Stepwise mutation of a minibinder against a Thauera tail terminator

The target was the tail terminator from Thauera.

Target sequence: MAAEPIDFMALEPLLLDRLRAALPAHVHVLAARDLAGLTEGTQLTPAVHVLYRDYRPGRAPASGWEELDQLWLTVIAVRNVSTLSTNEAVRADAGPLMGAVIGALGGWRPDLRGYKPLSLDGAPAAGYRAGFGYFPLGWRAPMRVRAACTGEP

Starting binder: DELEEEIEEASEELDKYDEESHPSQLAWFLLRLARKDLGDDSEEARRRIRSAIRAARAFLRILRRRAQ

All structures and outcomes described here were predicted computationally, and none was measured.

1. The first step made E20G/F29L in the starting binder. Its loop residue Glu20 had grazed target Ala130, and Phe29, in helix 2, had rested on target Val75 and Pro136. The pair tightened the predicted hold on the target and became the working design. The Gly20 backbone hydrogen-bonded to target Gln43, perhaps helped by glycine's flexibility, while Leu29 kept the Pro136 contact.

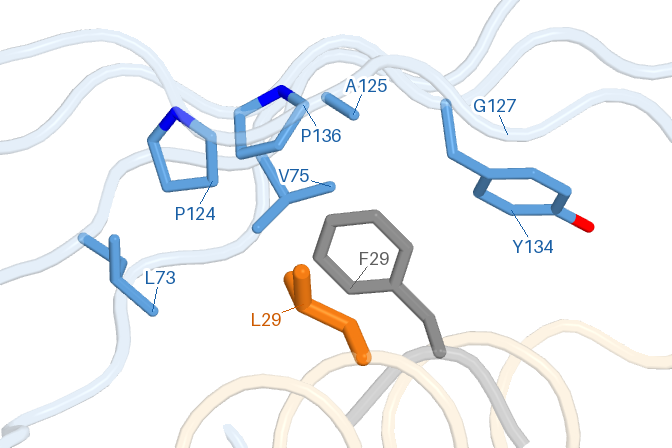
F29L is shown near target Val75, Tyr134 and Pro136, with the old side chain gray, the new one orange and target residues blue. Only one of the repeated predictions is pictured each time, with dashes for its possible hydrogen bonds; the discussion ignores those that don't recur across predictions.

2. H22M/A55I replaced the loop's His22, which had contacted target Gln43, Leu44, Phe132 and Tyr134, and helix 3's Ala55, which had no steady partner. Predicted recognition improved greatly, and both mutations were kept. In a shifted pose, Met22 lay against target Leu35, Gln43, Leu44 and His49, while Ile55 brushed target Tyr52 and Arg53. Flexible, nonpolar methionine may have suited its partly hydrophobic site, although neither mutation was tested alone.

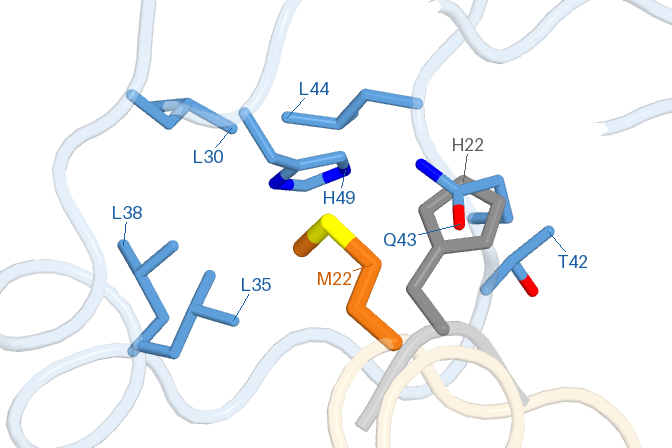
H22M is shown with target Leu35, Gln43, Leu44 and His49.

3. S24N/E44F changed Ser24 (helix 2), hydrogen-bonded to target Arg129, and Glu44 (helix 3), salt-bridged to target Arg56. Computed binding deteriorated sharply. Asn24 preserved the hydrogen bond, whereas Phe44 merely leaned on Arg56, suggesting that the lost charge pair was costly.

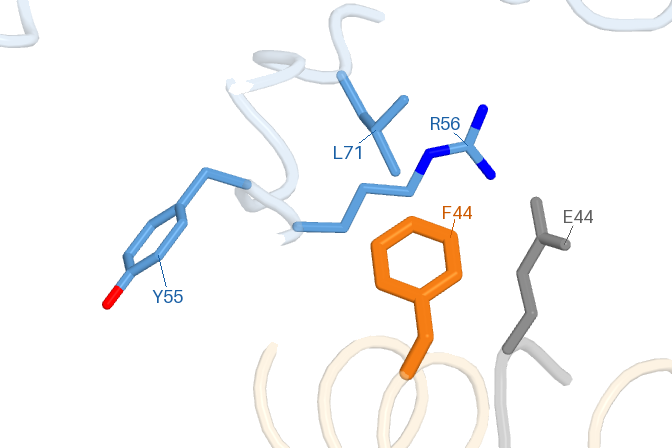
E44F is shown with target Tyr55, Arg56 and Leu71.

4. L30V/R66D altered Leu30 (helix 2), which had skimmed target Leu51 and Leu73, and Arg66 (helix 3), which had hydrogen-bonded to the target backbone at Leu35 and Leu38. The pair severely impaired predicted binding. No reliable pose emerged, but aspartate's inability to donate such bonds was a plausible cause.

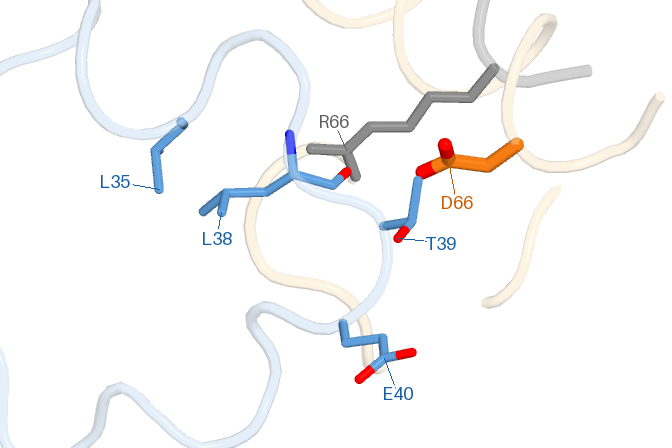
R66D is shown with target Leu35, Leu38 and Glu40.

5. E19D/M22A shortened two loop residues: Glu19, which had lain against target Arg129, and Met22, which had spanned target Leu35, Gln43, Leu44 and His49. According to the model, affinity probably fell a long way. Ala22 reached only Leu35, Asp19 had no steady partner, and two backbone hydrogen bonds between loop and target disappeared. The longer side chains may have anchored the loop.

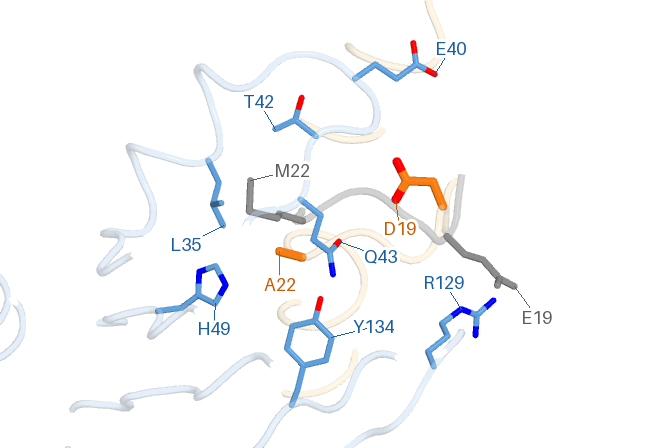
M22A and E19D are shown with target Leu35, Gln43, His49 and Arg129.

6. R47N/R54E removed two helix 3 arginines. Arg47 had lightly touched target Asp54, Tyr55 and Arg56, and Arg54 had hydrogen-bonded to the backbone of target Arg53. The mutations strongly hindered modelled binding. The binder could not be placed with confidence, possibly because it had lost positive charge near target Asp54.

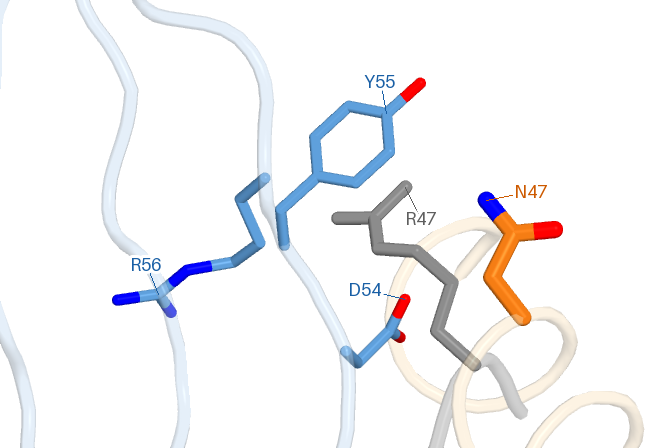
R47N is shown with target Asp54, Tyr55 and Arg56.

7. Q25D changed a helix 2 glutamine that had contacted target Tyr134 and hydrogen-bonded to target Arg129. It left the predicted hold much tighter and entered the working design. Asp25 formed a salt bridge with Arg129 and a hydrogen bond with Tyr134, so the gain probably came from one carboxylate satisfying both a cation and a hydroxyl.

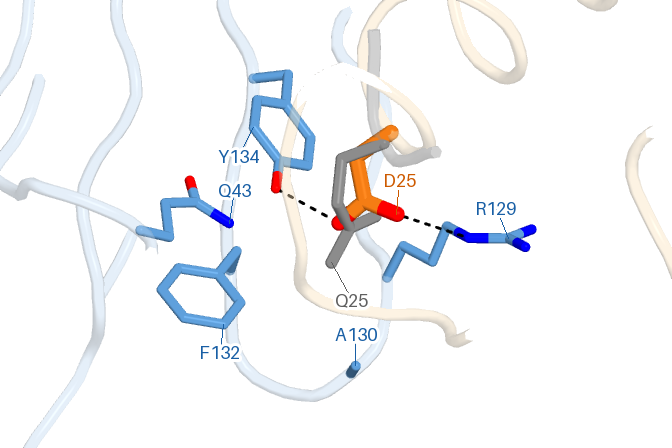
Q25D is shown with target Arg129, Phe132 and Tyr134.

8. S51A/A52Y, in helix 3, replaced Ser51, hydrogen-bonded to the backbone of target Arg53, and Ala52, which lacked a steady contact. Predicted recognition roughly equalled that of the working design, which was retained. Ala51 sat against target Arg53 and Asp54, and Tyr52 grazed target Arg53, Leu73 and Pro124. New packing may have offset the missing bond.

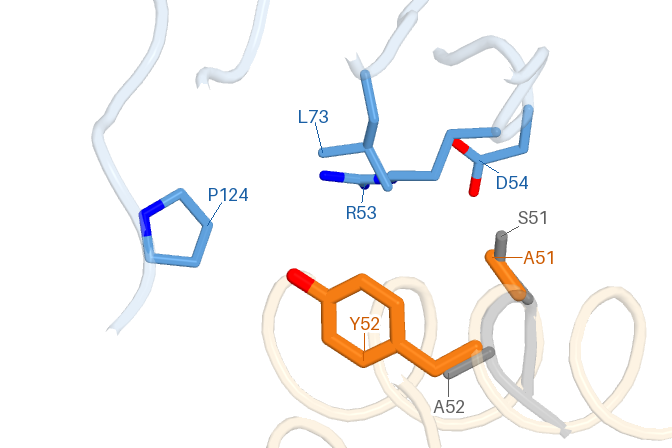
S51A and A52Y are shown with target Arg53, Asp54, Leu73 and Pro124.

9. E19P/L30M exchanged the binder's Glu19, resting on target Arg129, and Leu30, at the edge of target Leu51 and Leu73. Computed binding deteriorated. Pro19 met target Arg129 and Ala130, and Met30 engaged both leucines, but binder Pro23 and Lys36 parted from target Leu35 and Ala125, respectively. Local gains may have disturbed the fit elsewhere.

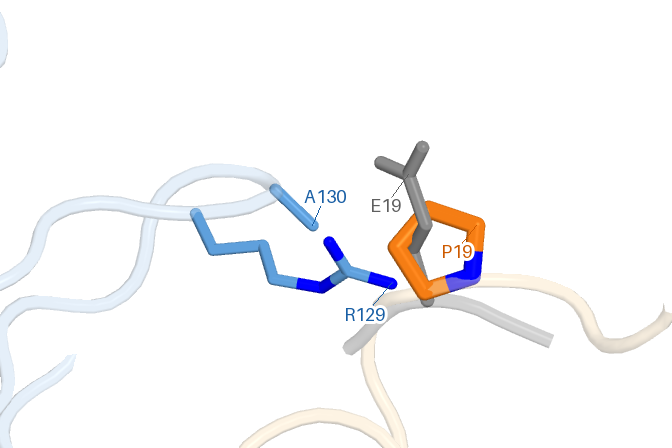
E19P is shown with target Arg129 and Ala130.

10. L30Q/I62T made polar substitutions at the same Leu30 and at Ile62 (helix 3), which had covered target Ala36. The pair badly impaired predicted binding. With no dependable pose to inspect, a loss of hydrophobic packing could only be inferred.

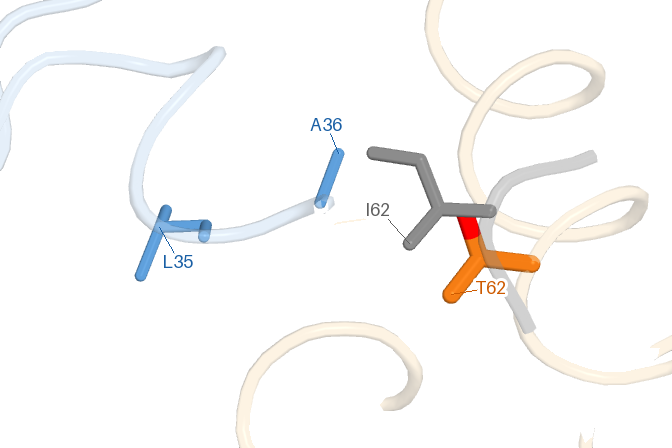
I62T is shown with target Leu35 and Ala36.

11. R48Y/R66Y replaced helix 3's Arg48, in marginal contact with target Arg53, and Arg66, the donor to the target backbone at Leu35 and Leu38. Affinity was expected to drop steeply. Tyr48 contacted target Arg53 and Leu71 and hydrogen-bonded to target Arg56, but Tyr66 only rested on target Ala36. Losing the backbone bonds probably outweighed these additions.

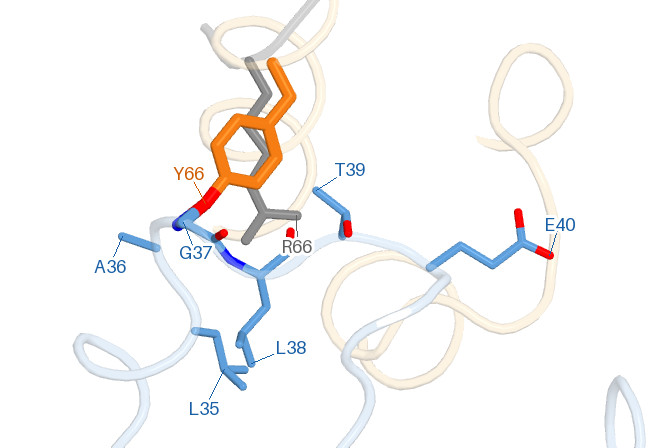
R66Y is shown with target Leu35, Ala36 and Leu38.

12. A58Q enlarged a helix 3 alanine that had no steady target contact. The mutation hindered modelled binding. Gln58 scarcely reached target Ala32 and Arg33, while binder Leu29 and Lys36 lost contact with target Tyr134 and Ala125, respectively. The extra bulk may have unsettled the fit.

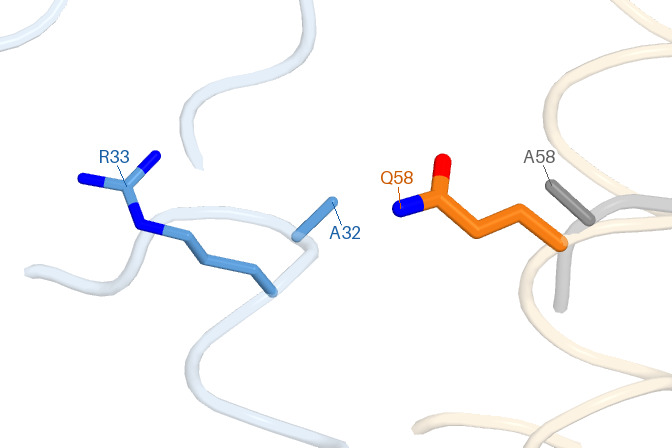
A58Q is shown with target Ala32 and Arg33.

13. R66Q changed only the binder arginine bonded to the backbone of target Leu35 and Leu38. It left the predicted hold far looser. Gln66 skimmed the same region without those bonds, suggesting that a shorter, neutral donor could not stand in for arginine.

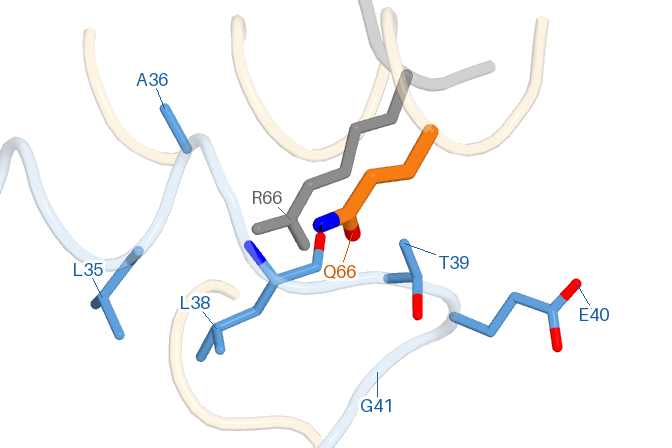
R66Q is shown with target Leu35, Leu38, Thr39 and Glu40.

14. L29E/R48A altered binder Leu29, seated on target Val75 and Tyr134, and Arg48, which had brushed target Arg53. Predicted recognition was far poorer than in the working design. No trustworthy pose resulted, although placing a charge against a hydrophobic patch was a likely penalty.

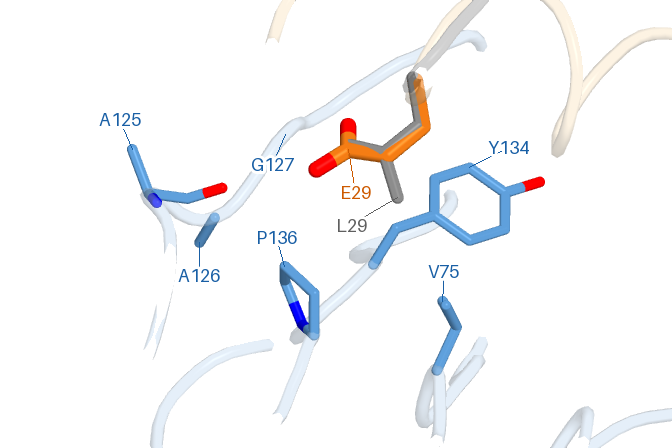
L29E, laid onto the earlier design's pose, is shown with target Val75, Tyr134 and Pro136.

15. F59Y/R66Q added a hydroxyl to Phe59 (helix 3), which had lain on target Ala32 and Leu35, and again replaced the backbone-binding Arg66. Computed binding deteriorated greatly. Tyr59 met target Leu51 instead, and Gln66 only grazed target Glu40. Because R66Q alone had been so damaging, the tyrosine's effect remained unclear.

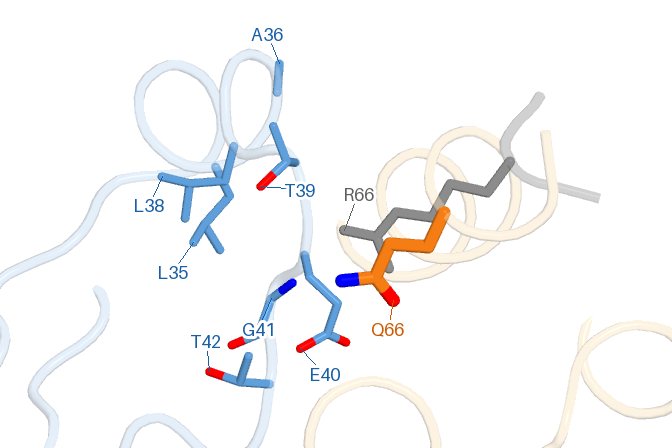
R66Q is shown with target Leu35, Leu38 and Glu40.

16. R54E/R66N removed two binder donors to the target backbone: Arg54, bonded at Arg53, and Arg66, bonded at Leu35 and Leu38. The pair heavily impaired predicted binding. Glu54 found no steady partner and Asn66 just reached target Leu38 and Thr39, consistent with a need for those bonds.

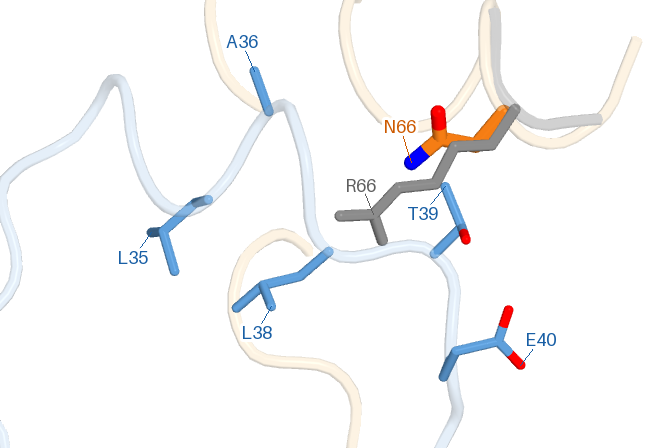
R66N is shown with target Leu35, Leu38 and Thr39.

17. D25T/F59S replaced binder Asp25, the partner of target Arg129 and Tyr134, and Phe59, which had covered target Ala32 and Leu35. By the model's estimate, affinity probably fell substantially. Thr25 retained the packing without the salt bridge or hydrogen bond, and Ser59 hardly touched Leu35. Either loss could have contributed.

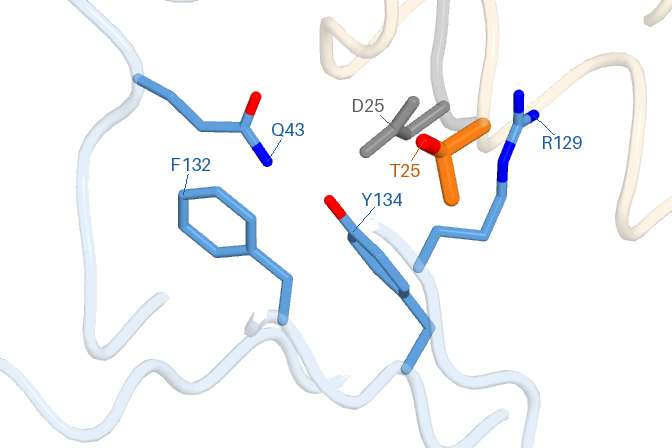
D25T is shown with target Arg129 and Tyr134.

18. R32F/F59L changed Arg32 (helix 2), hydrogen-bonded to the backbone of target Ala126, and Phe59, set against target Ala32 and Leu35. The mutations greatly hindered modelled binding. Phe32 only brushed target Ala125 to Gly127, as Leu59 did target Leu35. The missing donor and smaller hydrophobic surface were both plausible causes.

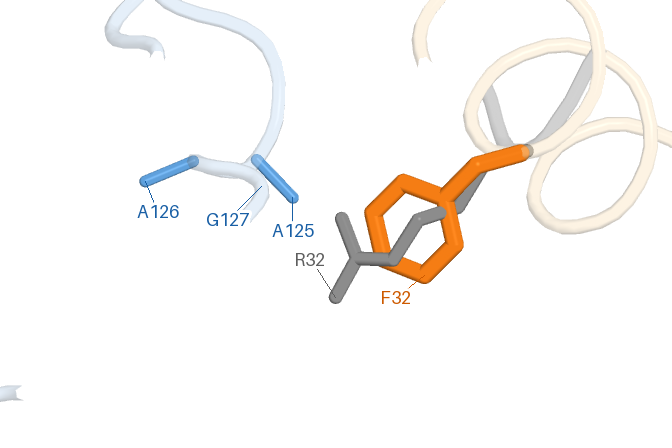
R32F is shown with target Ala125, Ala126 and Gly127.

The best design, reached at step 7, carried E20G/H22M/Q25D/F29L/A55I. It had a confidently modelled interface and was predicted to bind far better than the starting binder.

Final sequence: DELEEEIEEASEELDKYDEGSMPSDLAWLLLRLARKDLGDDSEEARRRIRSAIRIARAFLRILRRRAQ

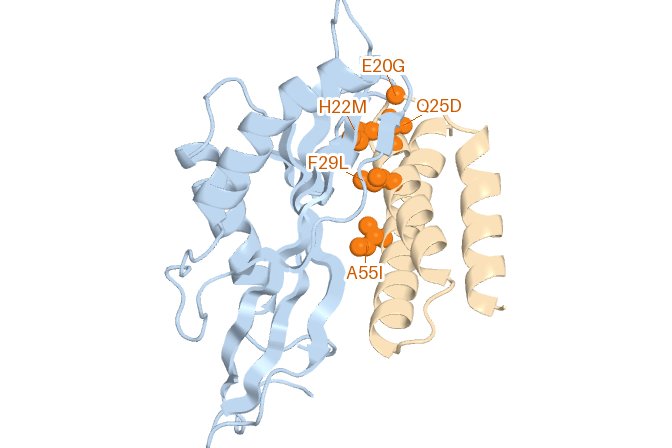
The final complex is shown with the target pale blue, the binder pale orange and side chains that differ from the start as orange spheres.

The predictions most clearly favored two binder residues, each isolated by a single mutation: aspartate at 25, facing target Arg129 and Tyr134, and arginine at 66, reaching the target backbone at Leu35 and Leu38. Paired mutations gave less direct support for glycine at 20 and methionine at 22 beside target Gln43, leucine at 29 over target Val75 and Tyr134, and phenylalanine at 59 and isoleucine at 62 against the target's helical Ala32, Leu35 and Ala36. With the same caveat, they favored glutamate at 44 opposite target Arg56, and arginines at 32, 47 and 54.

The predictions disfavored replacing binder Arg66, enlarging Ala58 to glutamine, and combinations that cut back Met22 or put polar or charged groups at the hydrophobic positions. New packing never produced a net gain when it came at the expense of the Glu44 salt bridge or the Arg66 hydrogen bonds.